The target is the bacterial toxin HicA.

Target sequence: MNARRILERILFGSKNVRFDDLIKLAEAYGFRLERTNGSHHIFIHTGVRELLNLQDVNGMAKPYQIRQLLKLVEMYSLKIGE

Starting nanobody, numbered sequentially along its chain: EVQLVESGGGVVQPGGSLRLSCAASGFAFSRYIMYWYRQAAGIERELIASILDEDWISYVDSVKGRFTISRDNSENTMYLQMNSLRAEDTGLYYCTAAHLSDVPFSASEFPYWGQGTLVTVSS

Every structure and outcome described here is a model's prediction, not an experimental measurement.

## Design 1: Y35→F

Q: What happens when the binder's CDR1 gives up a hydroxyl group through Y35→F?

A: Predicted binding is much weaker, so the starting nanobody remains the current lead. Y35 forms a hydrogen bond to the backbone of target L11. Phenylalanine keeps the ring but cannot make that bond, which may explain the loss. The mutant cannot be placed reliably on the target, so its contacts are unknown.

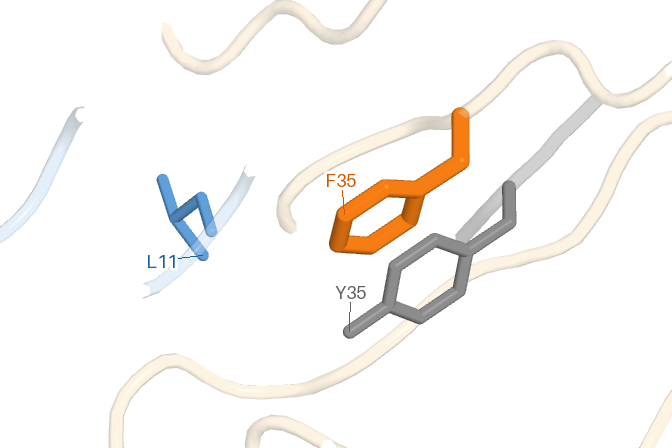
Y35→F is shown beside target L11, with the old side chain in gray, the new one in orange and the target in blue. Dashes in these pictures mark polar contacts in a single prediction; a bond that most other predictions lack is treated as absent in the text.

## Design 2: F105→W

Q: How does a larger aromatic side chain fare in CDR3, with F105→W?

A: This mutation is expected to hurt and is not kept. F105 nestles between the target's loop residues G13, S14 and K15 and its helical residues P63, I66 and R67. Tryptophan may be too bulky for that space, though the modelled complex is too uncertain to show where it goes.

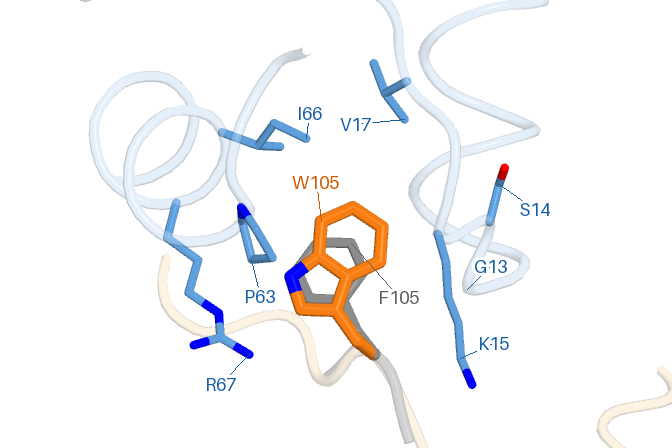
F105→W appears among target G13, S14, K15, V17, P63, I66 and R67.

## Design 3: H99→R

Q: What does H99→R do near the start of CDR3?

A: Predicted binding is much stronger, and this design becomes the current lead. Histidine simply rests against target E74, whereas arginine, longer and reliably positive, forms a salt bridge with it. Binder S101 also gains hydrogen bonds to E74, and binder V103 reaches target L11. The better pairing with E74 appears to outweigh a lost salt bridge between binder D102 and target R67.

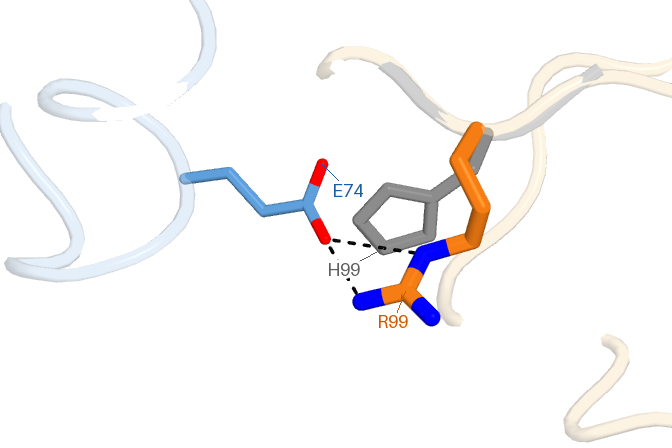
H99→R is shown with target E74.

## Design 4: S106→L

Q: Does a hydrophobic side chain further along CDR3, from S106→L, make a difference?

A: The modelled interface deteriorates, so serine stays. Both residues only graze target K15, and the contacts do not explain the decline. One possibility is that leucine adds nonpolar surface with nowhere to bury it.

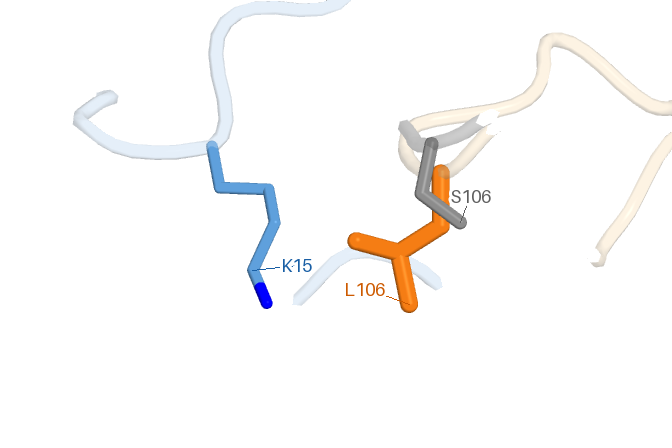
S106→L is shown near target K15.

## Design 5: L52→Y

Q: In CDR2, what follows when L52→Y trades a branched side chain for a ring?

A: The modelled interface improves, and Y52 joins R99 in the current lead. The binder's leucine hardly reaches target L11, while tyrosine settles against it. The longer, flatter side chain probably covers more of this hydrophobic spot on the target's helix.

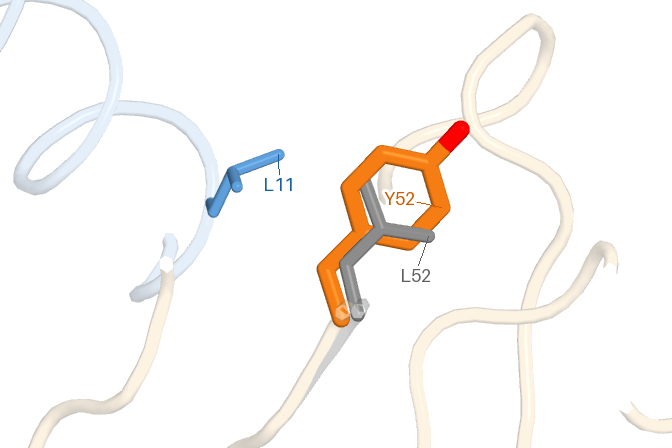
L52→Y is drawn beside target L11.

## Design 6: W56→I and Y59→F

Q: How do the CDR2 mutations W56→I and Y59→F fare together?

A: Predicted binding is stronger, and both enter the current lead. I56 keeps tryptophan's contacts with target R4, L7 and E8 but gives up L11 and I80. Binder I33 and L100 now meet target L11, and binder S58 gains a hydrogen bond to the backbone of target E8. Position 59 only skims target F12 with either ring. The smaller residue at 56 may let its neighbors settle closer, but neither mutation is tested alone.

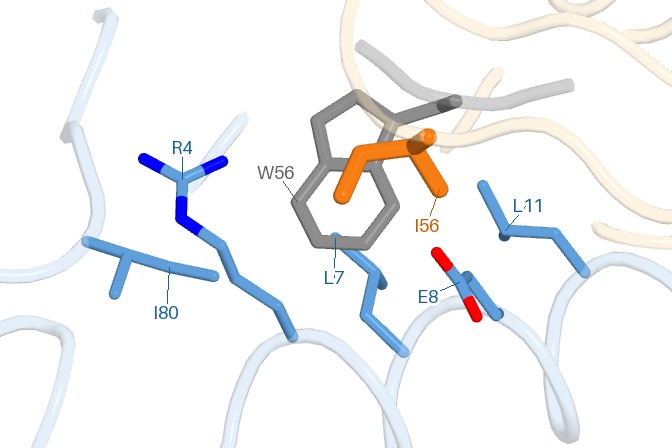
W56→I is shown with target R4, L7, E8, L11 and I80.

## Design 7: I57→N

Q: What if the next CDR2 residue turns polar, with I57→N?

A: Predicted binding is about the same, and the current lead keeps isoleucine. Either side chain makes only glancing contact with target E8, which may be why the position tolerates such different chemistry. Binder S58 loses its hydrogen bond to the E8 backbone without an evident net cost.

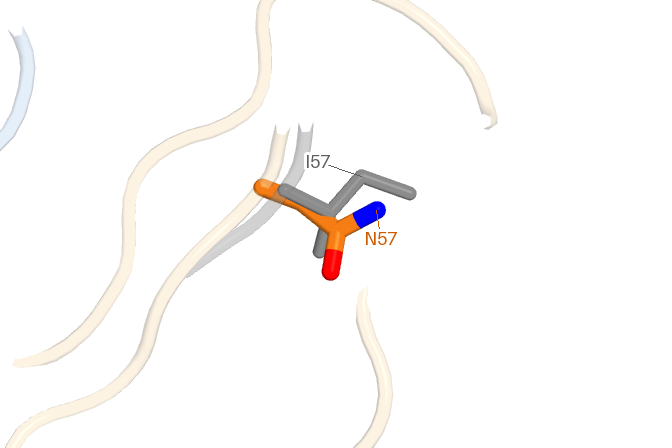
I57→N is shown with no target residue near enough to draw.

## Design 8: L100→Y

Q: How does the leucine-to-tyrosine exchange play out in CDR3, as L100→Y?

A: The modelled interface deteriorates sharply, so L100 is retained. Leucine lies against target L11, L70, V73 and E74, with a hydrogen bond from its backbone to E74. Tyrosine touches the same residues and reaches target L7 too, but the hydrogen bond disappears. The ring probably crowds a site that leucine already fills, so touching more of the target need not mean fitting it better.

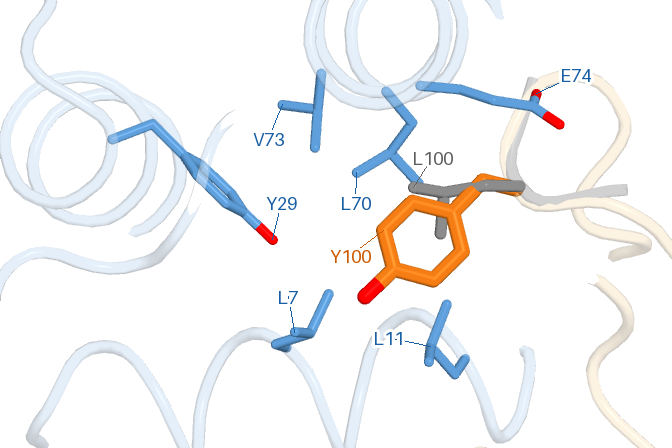
L100→Y appears among target L7, L11, Y29, L70, V73 and E74.

## Design 9: S50→Y and F105→T

Q: What comes of adding a ring in CDR2 with S50→Y while removing one in CDR3 with F105→T?

A: The pair is expected to hurt badly, and neither mutation is kept. Y50 retains serine's contact with target F12, adds L11 and hydrogen-bonds to the E8 backbone. T105, however, holds only target G13 and K15, losing S14, P63, I66 and R67.

Binder Y52 also loses target L11, and binder I56 loses target R4 and E8, although binder D53 gains a salt bridge to target K79. Both crowding in CDR2 and an underfilled site at 105 could contribute.

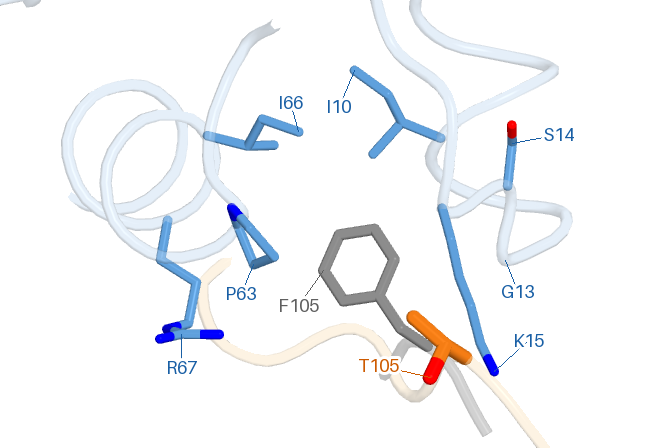
F105→T is shown with target I10, G13, S14, K15, P63, I66 and R67.

## Design 10: S58→F

Q: What is the effect of a large nonpolar residue in CDR2, from S58→F?

A: Predicted binding is far weaker, and the current lead stands. Both residues contact target F12, but phenylalanine lacks serine's hydrogen bond to the target's E8 backbone, and binder I33 parts from target L11. Design 7 loses the same bond with little effect, so the ring's bulk is the likelier problem.

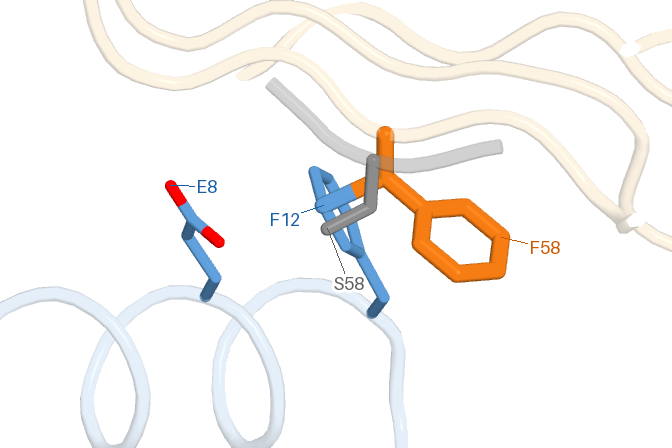
S58→F is drawn with target E8 and F12.

## Design 11: S101→R

Q: Does another arginine in CDR3, through S101→R, change the picture?

A: Predicted binding holds roughly level, so serine stays. R101 preserves the contact with target K71 and the backbone hydrogen bond to target E74, while a salt bridge to E74 replaces serine's side-chain hydrogen bond. Binder D55 also pairs with target R4. Since binder R99 already engages E74, another positive charge may have little to add.

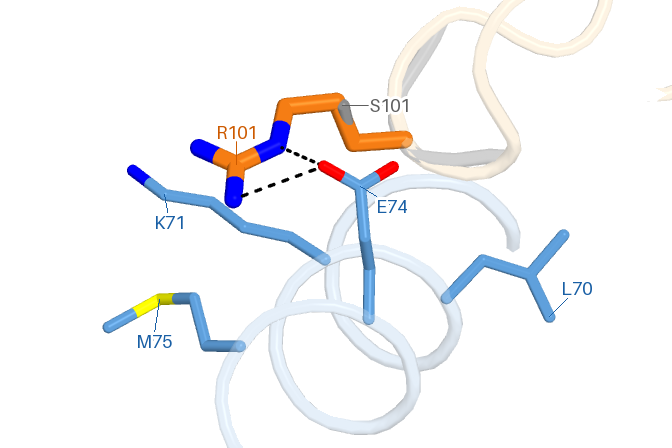
S101→R is shown alongside target L70, K71, E74 and M75.

## Design 12: Y52→F and F59→Y

Q: What happens when CDR2 loses one hydroxyl and regains another, with Y52→F and F59→Y?

A: The modelled interface is about as good as before, and the current lead keeps Y52 and F59. F52 meets target L11 as tyrosine does, position 59 stays at the fringe of target F12, and binder D55 gains a salt bridge to target R4. Unless the mutations offset each other, this suggests that the ring at 52 matters more than its hydroxyl.

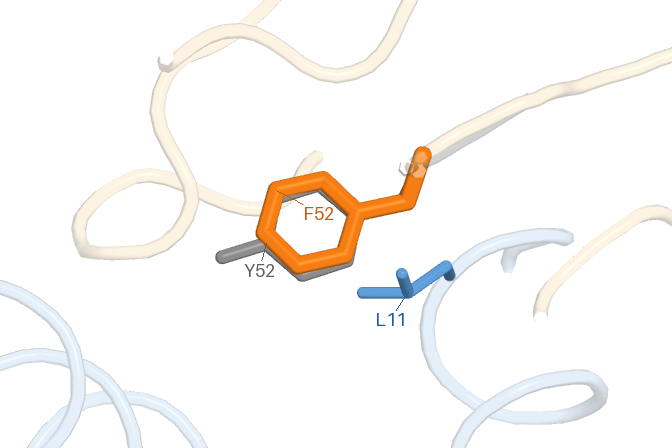
Y52→F appears next to target L11.

## Design 13: S50→R

Q: How does CDR2 respond to a long, charged side chain, with S50→R?

A: Predicted binding becomes much weaker, and the mutation is dropped. Arginine still contacts target F12 and adds a hydrogen bond to its backbone, but the binder shifts on the target. Binder Y35 loses its hydrogen bond to target L11, while binder L47 and I56 leave target F12 and R4, respectively.

New contacts form, with binder I33 meeting F12 and binder D53 and D55 making salt bridges to R4, yet they apparently do not compensate. Position 50 seems to have room only for a small residue.

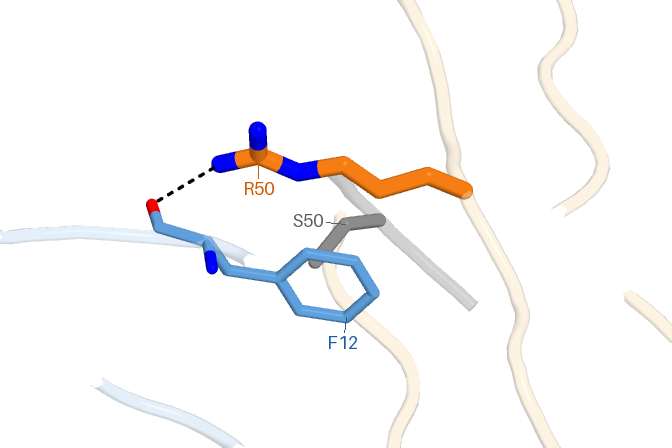
S50→R is shown with target F12.

## Design 14: S101→I and V103→M

Q: What do two larger hydrophobic residues do in CDR3, with S101→I and V103→M?

A: Together they are expected to hurt greatly, so the current lead is unchanged. I101 keeps the contact with target K71 and the backbone hydrogen bond to target E74, but has no hydroxyl to bond with E74. M103 retains valine's contacts with target L11, L70 and R67 but loses I10. Binder F105 slips off target S14, while binder D55 pairs with target R4. The lost polar bond, a poorer fit for methionine, or both may be responsible.

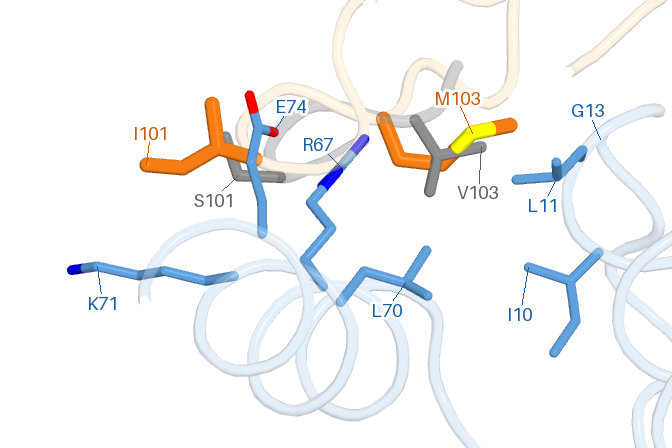
S101→I and V103→M are drawn with target I10, L11, G13, R67, L70, K71 and E74.

## Design 15: I56→N and F105→R

Q: What if polar residues enter both CDR2 and CDR3, through I56→N and F105→R?

A: The modelled interface deteriorates severely, and both mutations are discarded. Where I56 sits firmly against target R4, L7 and E8, asparagine only brushes R4, L7 and L11. Of phenylalanine's target partners, R105 keeps just K15. Binder S58 loses its hydrogen bond to target E8, and binder V103 loses target I10 and its hydrogen bond to R67. Both sites seem to suit nonpolar side chains, though their shares of the loss cannot be separated.

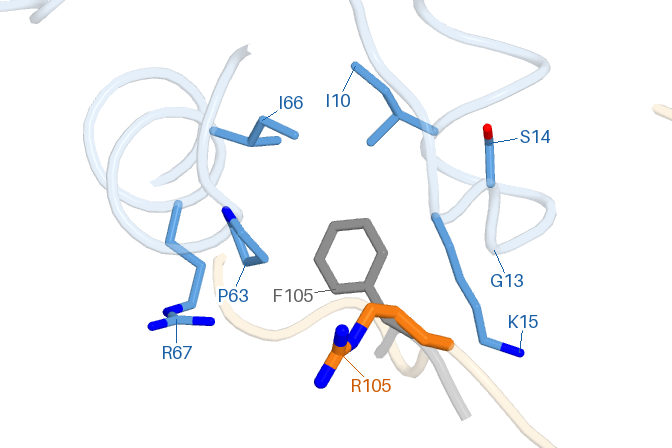
F105→R appears with target I10, G13, S14, K15, P63, I66 and R67.

## Design 16: S58→P and F105→L

Q: How does S58→P in CDR2 combine with F105→L in CDR3?

A: Predicted binding is much weaker, and neither is carried forward. Proline touches target E8 and F12 but cannot donate serine's hydrogen bond, and L105 keeps only target P63. Binder S50 and L100 lose target F12 and L11, respectively, although binder D55 gains a salt bridge to target R4. Proline may strain the local backbone, and leucine, though hydrophobic, seems unable to span the site as phenylalanine does.

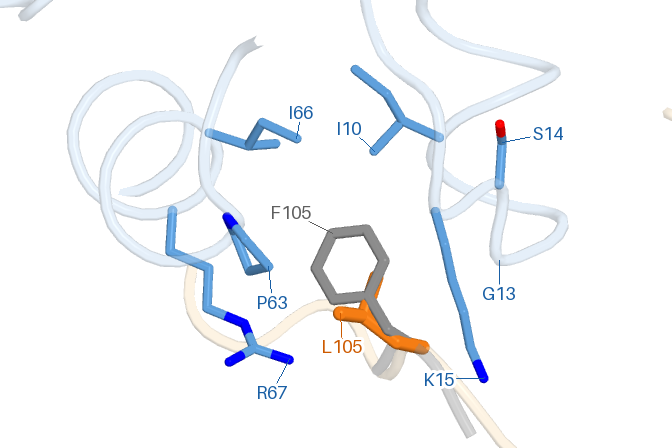
F105→L is shown among target I10, G13, S14, K15, P63, I66 and R67.

## Design 17: Y35→G

Q: What follows when Y35→G removes a CDR1 side chain altogether?

A: The mutation is expected to hurt, so Y35 stays. Glycine loses the hydrogen bond to the backbone of target L11 and makes no lasting contact of its own. Binder L100 and V103 lose target L11 and I10, respectively, while binder F105 picks up I10 and binder D55 pairs with target R4.

Both replacements at 35 remove the hydroxyl, which supports a role for its bond. The contacts do not explain why phenylalanine, tried on an earlier lead, brings the larger drop.

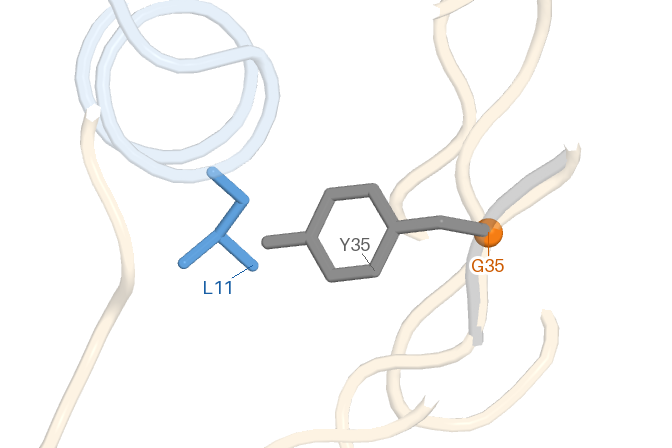
Y35→G is drawn beside target L11.

## Design 18: D102→I and F105→V

Q: How does CDR3 fare with two branched residues, from D102→I and F105→V?

A: Predicted binding is weaker, and the current lead stays in place. D102 is only marginally in contact with target R67, whereas I102 bonds to it through its backbone. V105 abandons phenylalanine's site except for a light touch on target G13. Binder P104 moves against target P63 and I66 and hydrogen-bonds to R67, while binder V103 loses target I10 and R67, and binder L100 loses target L11. The rearranged loop may partly make up for the missing ring.

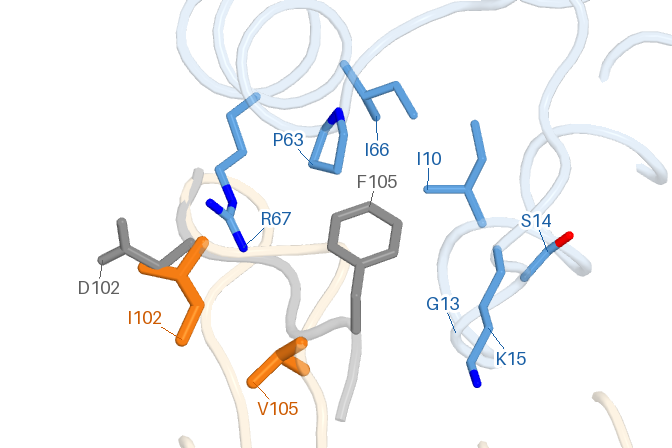
D102→I and F105→V are shown with target I10, G13, S14, K15, P63, I66 and R67.

## Design 19: D55→L

Q: Does removing a negative charge from CDR2 with D55→L matter?

A: Predicted binding is essentially unchanged, and aspartate is kept. Both side chains lie at the edge of the interface, scarcely meeting target R4 and E8. This suggests that the salt bridge between D55 and R4 seen in several other designs is dispensable.

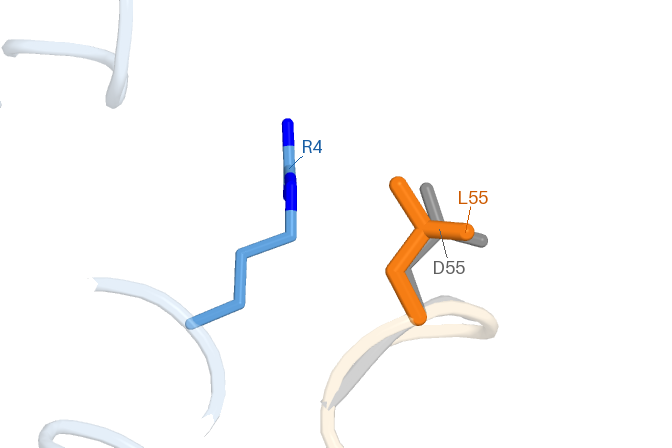
D55→L is shown near target R4.

## The best design

Design 6 ranks best overall, with much stronger predicted binding than the starting nanobody and a confidently modelled interface. It carries L52→Y, W56→I, Y59→F and H99→R.

Final sequence: EVQLVESGGGVVQPGGSLRLSCAASGFAFSRYIMYWYRQAAGIERELIASIYDEDIISFVDSVKGRFTISRDNSENTMYLQMNSLRAEDTGLYYCTAARLSDVPFSASEFPYWGQGTLVTVSS

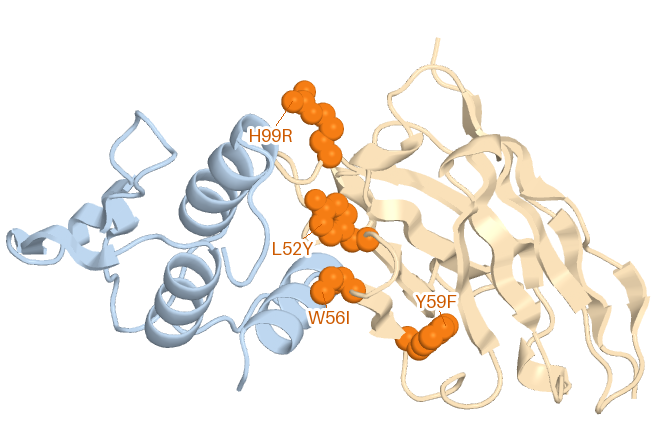
The whole final complex shows the target in pale blue and the binder in pale orange, with side chains that differ from the start as orange spheres.

## What HicA wants from a binder

Around target L11 and F12, the predictions favor close nonpolar cover supported by hydrogen bonds to the target's backbone. On the binder, that means tyrosine at 35, an aromatic ring at 52 and small serines at 50 and 58, with I33 and framework residues L47 and V60 completing the patch. Isoleucine at 56 lies along target R4, L7 and E8, though its predicted benefit comes from a paired mutation.

At target E74, the predictions favor a salt bridge from binder R99, backed by a polar residue at 101, either serine or arginine. Binder L100 and V103 supply compact hydrophobic side chains between target L11 and L70. Phenylalanine at 105 spans the gap from the target's G13–K15 loop to P63, I66 and R67, while binder E109 pairs with R67. Every design that replaces F105 has weaker predicted binding, although only tryptophan is tested alone.

The predictions show little preference between the residues tried at binder positions 55, 57 and 59. They argue against removing the hydroxyl of Y35, giving up F105, placing leucine at 106, or adding bulk at 50, 58 or 100, even when the larger side chain makes new contacts.